# A nanobody against a DUF2441 domain-containing protein

The target, a DUF2441 domain-containing protein: MEQYTTYRVKGKEIGLTFLFKYTLNGDLNGFEVAEGVLEDKQMSWLFSPRFPATESLIKANWINNTDICSKFDISIKPADISFNAMWTIFEYKVGKLEAEKEYKKMKEAEIIECMIAIPGYLKHIRENSIAQIHLCRYISKKRYQDELPTSPKGKNENPLLRNLAYKKTEK

The starting nanobody, numbered sequentially along its chain: EVQLVESGGGLVQAGGSLRLFCAASGFTLSDYNIAWLRQAPGKRREWVALILPKSGTVYADSVKDRFTISRDNAKNTVSLQMNSLKPEDTAIYFCARAGGGGIDLWGQGTQVTVSS

Predicted structure:
């Protein structure tokens, strides 16, 4: 289960509704025309550089934009960063009480950092046959801050397929 | 001269695959938002996929998980890999460049026909 923030952009008089979905680190996860059909002029307008390629951009250029807000209502459904969400994405459901005690000590930024790291951790241990630790220790020892090594084939990586200059999430 | 030229279209059976190419001349593709759009006979033009300068990609729901847009900066091309094709994917496919004022350059289109 992926966690993302959804911006719903509903036309006041135009029969269009957009959904923009961003991951916890602000990358665009999805875009959908939930209601209506884009005509050529609307596609031209939307796909220009105003397209909100990151959460920073929709916050900076859409949320308080007078021209956009005159035509659209924007509502936000925040990502679920609750303990239950973290427990679910961690998948190894052992030691729940201890894990929840550790979660309650975390600042919001630490929770987000941890939830961003979990998918990469899970991929790493599966690919390398490493036993998964309990969530309570993952939190308490701050294992979400580990800089996980890339695949053993890292020297043979195709640079075009890897955005290593911007993201070090896989190899 | 500034232009976009699509290629790779053709006839394919349902379930098959095609790869479309969009080649740019006169400008650098990686500086722009590039879209694939399509228009079936008797229907409005619809967007298919968008690739952003820094590497973001988005897809229309109807093609999500079946189509992949990608860019080859060395060749100055954008491609659209179309898998698991269905008859409703039959259309003329266009690539388009979006600048500050919106879409300002269109290719001539390439026909894709998916037979049942």
């Amino acid at each position: 289960m992926e966690q993302y923030t959804t911006y719903r952009v509903k036309g006041k008089e135009i029969g269009l509704t957009f959904l923009f979905k961003y991951t916890l680190n602000g990358d665009l996860n999805g875009f959908e025309v939930a209601e209506g059909v884009l005509e050529d002029k609307q596609m031209s307008w939307l796909f220009s550089p105003r397209f909100p390629a990151t959460e920073s951009l929709i916050k900076a250029n859409w949320i308080n934009n007078t021209d956009i807000c005159s035509k659209f209502d924007i509502s936000i459904k925040p990502a679920d960063i609750s303990f239950n969400a973290m427990w679910t994405i961690f998948e190894y459901k052992v030691g729940k009480l201890e894990a929840e005690k550790e979660y309650k000590k975390m600042k919001e930024a630490e929770i987000i950092e941890c939830m961003i790291a979990i998918p990469g951790y899970l991929k790493h241990i599966r690919e390398n046959s490493i036993a998964q630790i309990h969530l309570c220790r993952y939190i308490s020892k701050k294992r979400y801050q580990d800089e996980l090594p890339t695949s053993p084939k890292g020297k043979n990586e195709n640079p075009l397929l890897r955005n290593l200059a911007y993201k070090k999430t896989e190899k | 001269e500034v232009q976009l030229v699509e290629s790779g279209g053709g006839l394919v059976q349902a379930g098959g695959s095609l790869r479309l190419f969009c080649a740019a001349s006169g400008f650098t593709l990686s500086d722009y938002n590039i879209a694939w759009l399509r228009q079936a006979p008797g229907k409005r033009r619809e967007w298919v996929a968008l690739i952003l300068p820094k590497s973001g990609t988005v897809y229309a729901d109807s093609v999500k998980d079946r189509f992949t847009i990608s860019r080859d900066n060395a060749k100055n091309t954008v491609s659209l890999q179309m898998n698991s094709l269905k008859p409703e994917d039959t259309a003329i496919y266009f690539c388009a460049r979006a600048g500050g004022g919106g879409i300002d350059l269109w290719g001539q289109g390439t026909q894709v026909t998916v037979s049942s």

All structures and binding outcomes here are computed predictions, and none comes from an experiment.

## CDR2 and CDR3 around target F47 and F51

L52→S, in the nanobody's CDR2, is predicted to diminish binding sharply. The leucine rests against target F51 and A53, whereas with serine the nanobody finds no reliable placement. A small hydroxyl side chain probably leaves too much of that nonpolar surface uncovered.

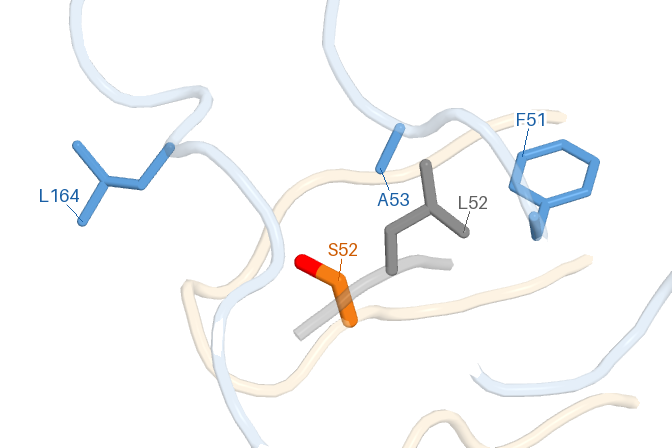
L52→S beside target F51, A53 and L164, with the old side chain gray, the new one orange and target residues blue. These views use one predicted model apiece and draw its polar contacts as dashes; the discussion ignores those that don't recur across predictions.

Combining L50→R in CDR2 with A98→M and G102→R in CDR3 greatly diminishes predicted binding. L50 lies against target F47 and F51, A98 grazes target F47, S48 and P49, and G102 brushes target S44 and S48. The variant has no dependable pose. Burying arginine against two phenylalanines could be costly, but any of the three changes may be responsible.

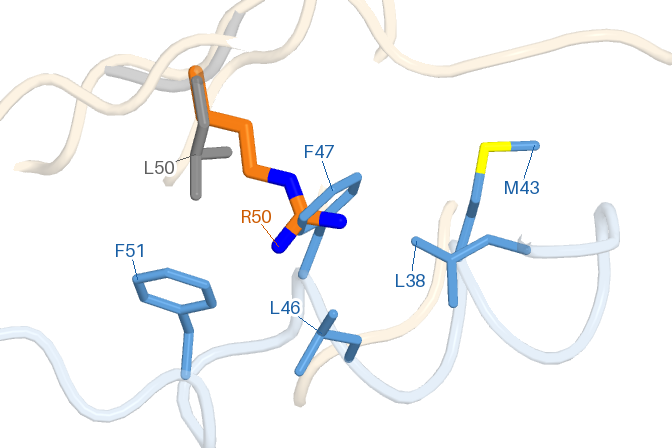
L50→R overlaid on the parent pose, with target L38, M43, L46, F47 and F51.

A design with V58→L, G100→Y and I103→V is predicted to diminish binding severely. In the parent sequence, CDR2's V58 touches target L28, F31 and F51. In CDR3, G100 skims target S48 and P49, while I103 leans on target S44 and hydrogen-bonds to it through the backbone. No convincing complex remains to tell us which substitution matters.

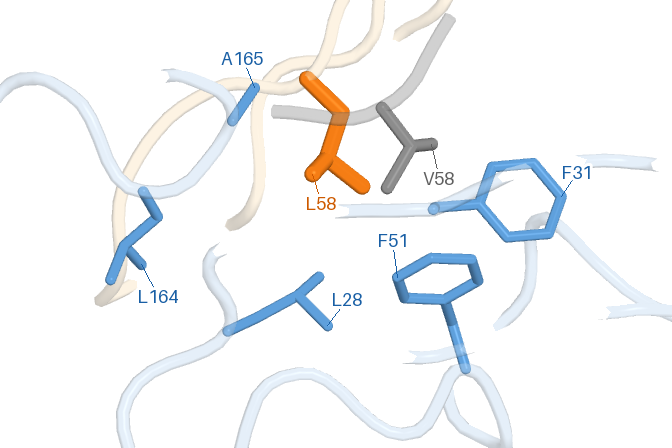
V58→L with target L28, F31, F51, L164 and A165.

With G99→E alone, predicted binding is much diminished. This CDR3 glycine only just reaches target S48 and P49, yet glutamate leaves the docking uncertain. The loop may need glycine's flexibility here, or lack room for a side chain.

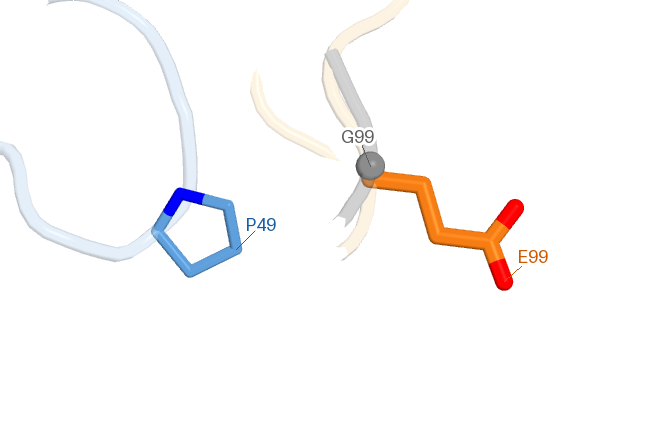
G99→E overlaid on the parent pose, near target P49.

G102→S is expected to diminish binding steeply. The glycine makes only glancing contact with target S44 and S48, and the serine variant has no settled pose. Since serine adds so little bulk, I suspect a backbone conformation that favors glycine.

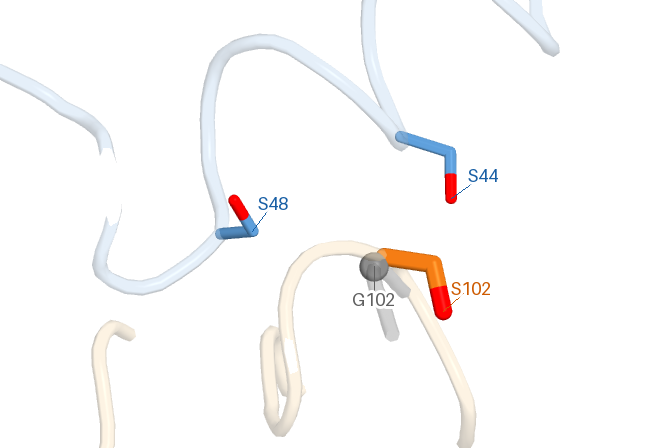
G102→S overlaid on the parent pose, near target S44 and S48.

Back in CDR2, V58→M is predicted to diminish binding heavily. Valine sits against target L28, F31 and F51, and methionine yields no credible placement. Both are hydrophobic, so shape may be the issue, with a long, flexible chain replacing a compact, branched one.

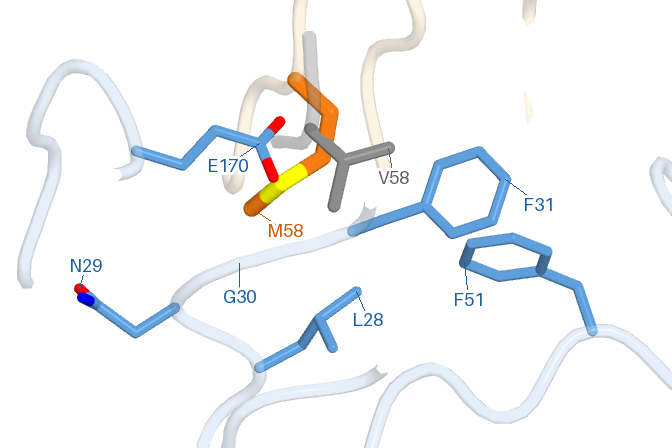
V58→M with target L28, N29, G30, F31, F51 and E170.

## CDR1 and the edge of CDR2

For N33→R in CDR1, the prediction is greatly diminished binding. Asparagine hydrogen-bonds to the backbone of target F47 and S48, and the arginine variant cannot be placed with confidence. Arginine can donate hydrogen bonds too, but is probably too long to reproduce that close geometry.

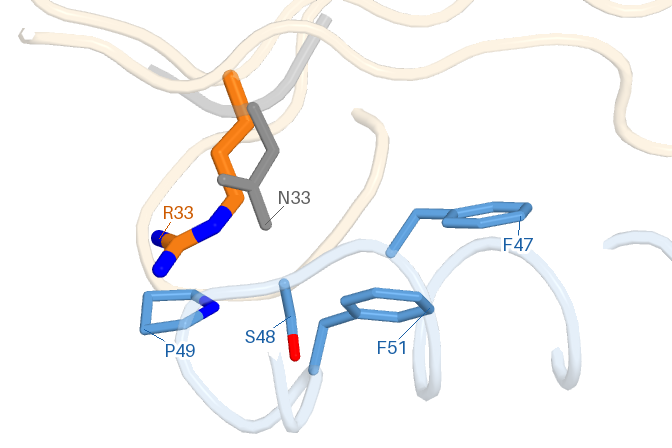
N33→R with target F47, S48, P49 and F51.

Y59→N in CDR2 is predicted to diminish binding. The tyrosine has a marginal contact with target F31, and asparagine keeps no consistent contact. So small a loss hardly explains the result; the ring may also support the nanobody's own structure.

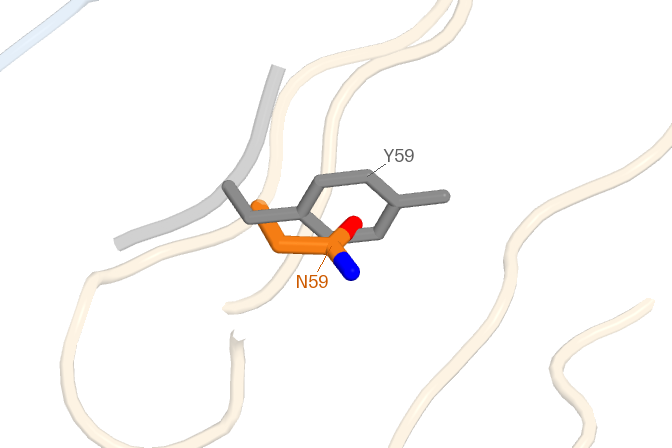
Y59→N, with no target residue near enough to be drawn.

## CDR3 along target S44 to P49

G100→E is predicted to boost binding, and joins the parent sequence. Where glycine merely skims target S48 and P49, glutamate packs against P49. No salt bridge appears, so the benefit plausibly comes from its methylene groups meeting the proline ring.

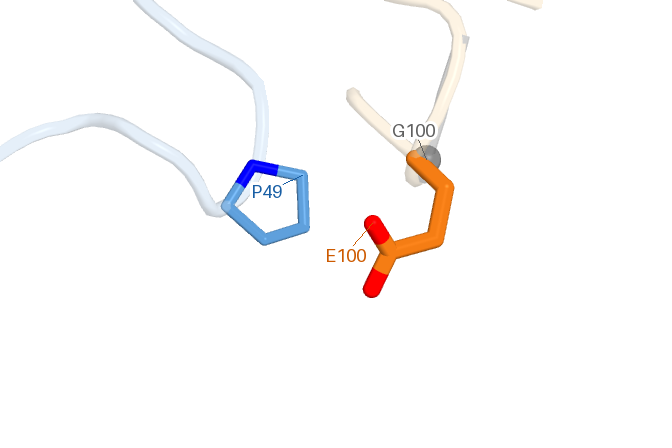
G100→E beside target P49.

On this new parent, I103→Y strongly diminishes predicted binding. Isoleucine provides both packing and a backbone hydrogen bond at target S44, while tyrosine gives no trustworthy pose. A rigid ring may fit poorly against this target helix and pull the backbone out of bonding range.

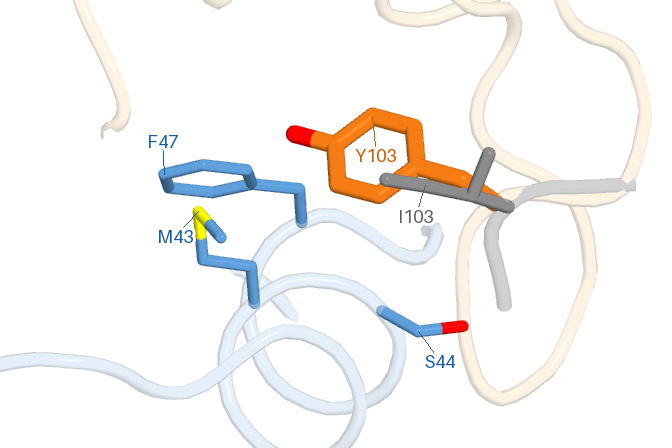
I103→Y overlaid on the parent pose, with target M43, S44 and F47.

## CDR2 near target L28

A boost in binding is predicted for G56→T, which is carried forward alongside E100. Glycine has no lasting contact with the target, but threonine reaches target L28. Its methyl group likely extends the nonpolar interface while its hydroxyl can remain solvated.

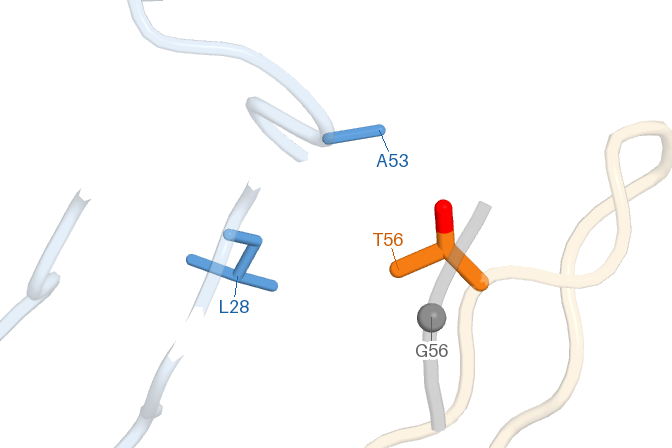
G56→T with target L28 and A53.

V58→L, now on its own, is predicted to diminish binding. In this parent the valine touches target F31 and F51, and leucine keeps both while adding target L28. The contacts therefore do not account for the decline, a reminder that touching more residues need not mean fitting better.

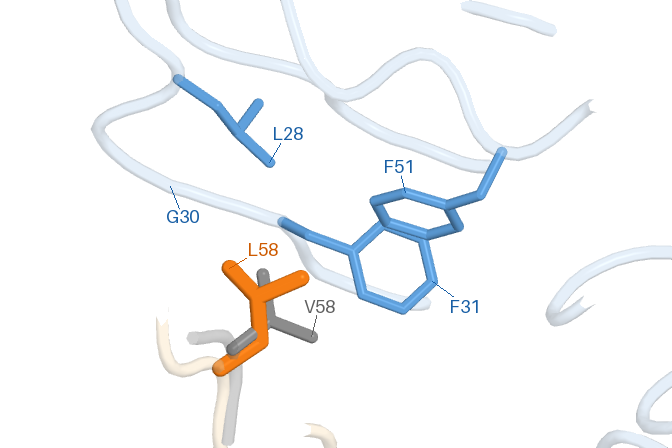
V58→L with target L28, G30, F31 and F51.

## The central aromatic patch and its flanks

Predicted binding is drastically diminished by A98→E in CDR3. The alanine now packs against target F47, and with glutamate the complex is no longer well defined. A larger, charged group would probably be both crowded and poorly hydrated against that ring.

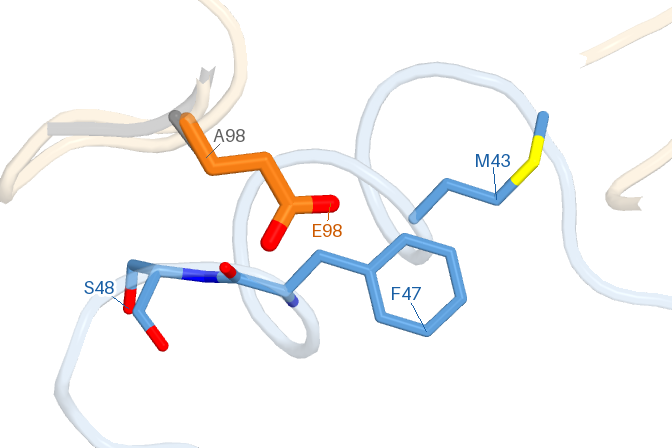
A98→E overlaid on the parent pose, with target M43, F47 and S48.

Together, L50→W, L52→Y and G99→R are predicted to diminish binding by a wide margin. The two leucines cover target F47, F51 and A53, with G99 lightly touching target S48 and P49. The variant lacks a reliable pose. Every substitution adds bulk, so crowding is plausible, though I cannot assign it to one position.

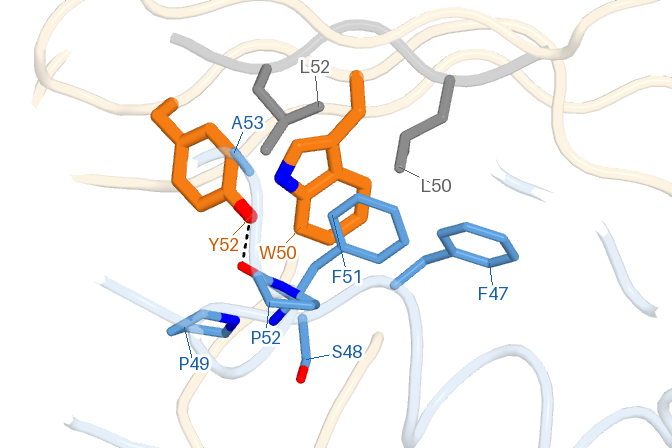
L52→Y and L50→W with target F47, S48, P49, F51, P52 and A53.

The combination of V58→L, A98→G and I103→L is predicted to boost binding, and all three enter the parent sequence. L58 adds target L28 and G30 to valine's contacts with F31 and F51. G98 gives up alanine's packing on target F47, only brushing F47, S48 and P49. L103 retains the packing and backbone hydrogen bond at target S44 and also reaches target M43 and F47.

Perhaps removing the methyl at 98 makes room for L103 to meet the phenylalanine. Because V58→L alone is unfavorable, the gain seems to require one or both CDR3 changes, but neither is tested separately.

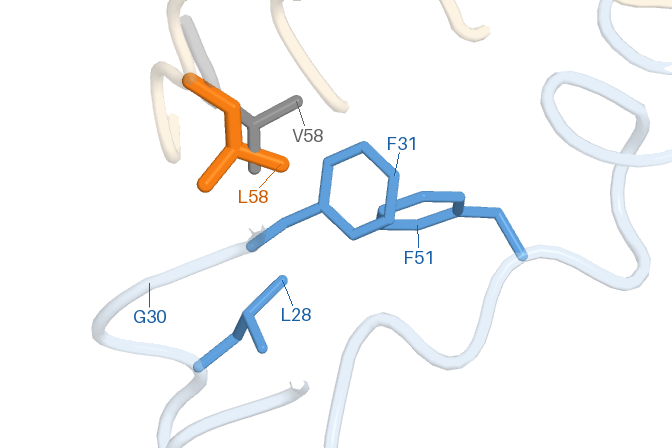
V58→L in the combined design, with target L28, G30, F31 and F51.

L52→K is expected to diminish binding profoundly. Leucine still covers target F51 and A53, and lysine leaves the nanobody without a clear placement. Taken with the serine result, this suggests that the site needs a branched hydrocarbon, for which a long chain with a charged tip is a poor substitute.

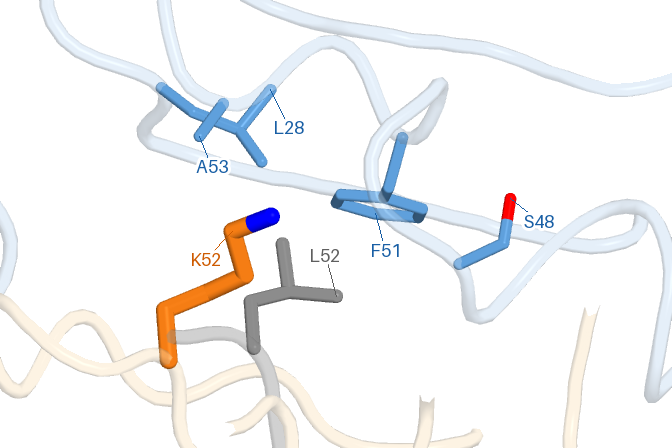
L52→K with target L28, S48, F51 and A53.

When A35→F in CDR1 accompanies G98→I and G102→H, predicted binding diminishes dramatically. A35 just reaches target F47, G98 skims target F47, S48 and P49, and G102 grazes target S44 and S48. No dependable complex emerges. These light contacts may mark tight spaces that cannot take large side chains, although the individual effects are unresolved.

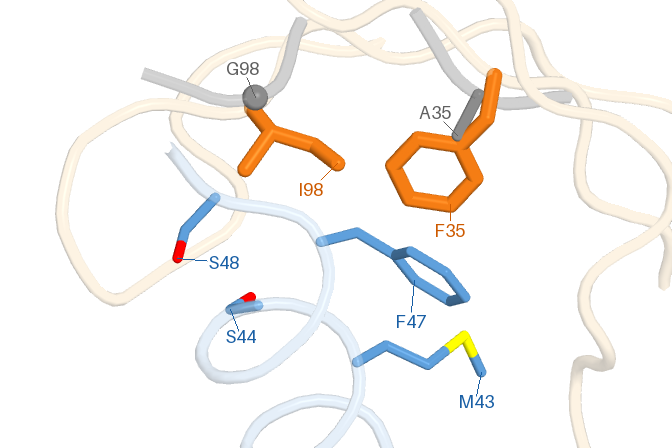
G98→I and A35→F with target M43, S44, F47 and S48.

L52→N with G99→F and G102→I is predicted to diminish binding very substantially. This replaces the leucine on target F51 and A53 with a polar amide and adds bulk at two glycines bordering target S44, S48 and P49. The pose becomes uncertain. Each position has already proved sensitive to a single substitution, so all three could contribute.

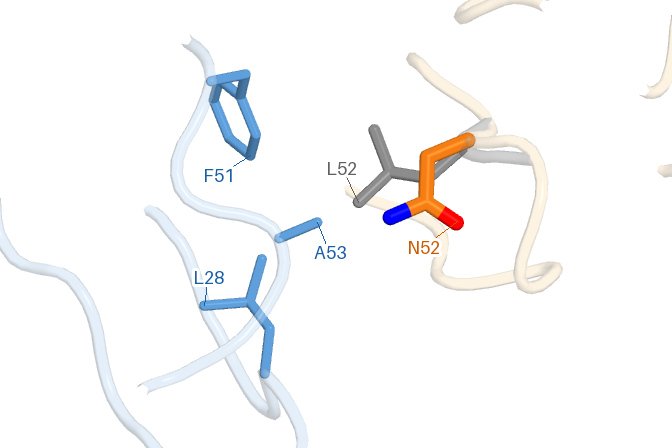
L52→N overlaid on the parent pose, with target L28, F51 and A53.

## The interface as a whole

The best design carries G56→T, V58→L, A98→G, G100→E and I103→L. Its modelled interface is confident, and it is predicted to bind far better than the starting nanobody.

Its sequence: EVQLVESGGGLVQAGGSLRLFCAASGFTLSDYNIAWLRQAPGKRREWVALILPKSTTLYADSVKDRFTISRDNAKNTVSLQMNSLKPEDTAIYFCARGGEGGLDLWGQGTQVTVSS

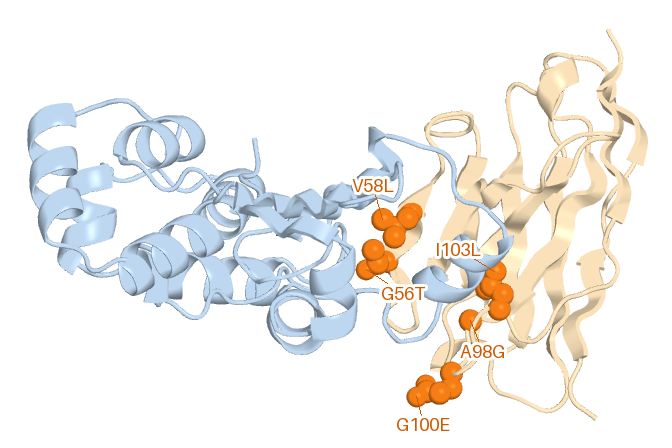
The whole final complex, with the target pale blue, the nanobody pale orange and side chains that differ from the start shown as orange spheres.

The predictions favor a closely fitted hydrophobic surface over target F31, F47 and F51. Nanobody framework W47 meets target F31 and F47, L50 bridges target F47 and F51, and L52 covers target F51 and A53. Toward target L28, threonine is preferred over glycine at nanobody position 56. Position 58 suits valine or, in company with G98 and L103, leucine.

Along the target helix, the favored arrangement has framework L37 on target M43 and an aliphatic L103 against target M43, S44 and F47. Hydrogen bonds from nanobody N33 to the backbone of target F47 and S48, and from the backbone at 103 to target S44, persist from the start. CDR3 fares best with a tiny residue at 98, glycines at 99 and 102, and glutamate at 100, which packs on target P49 when introduced but is not among the final design's main contacts. Nanobody D61 remains near the like-charged target E32, and the effect of changing it is untested.

The predictions argue against polar or charged replacements for nanobody L52, arginine at 33, methionine at 58, asparagine at 59, glutamate at 98 and tyrosine at 103. They also favor leaving G99 and G102 alone, however little those glycines appear to touch the target.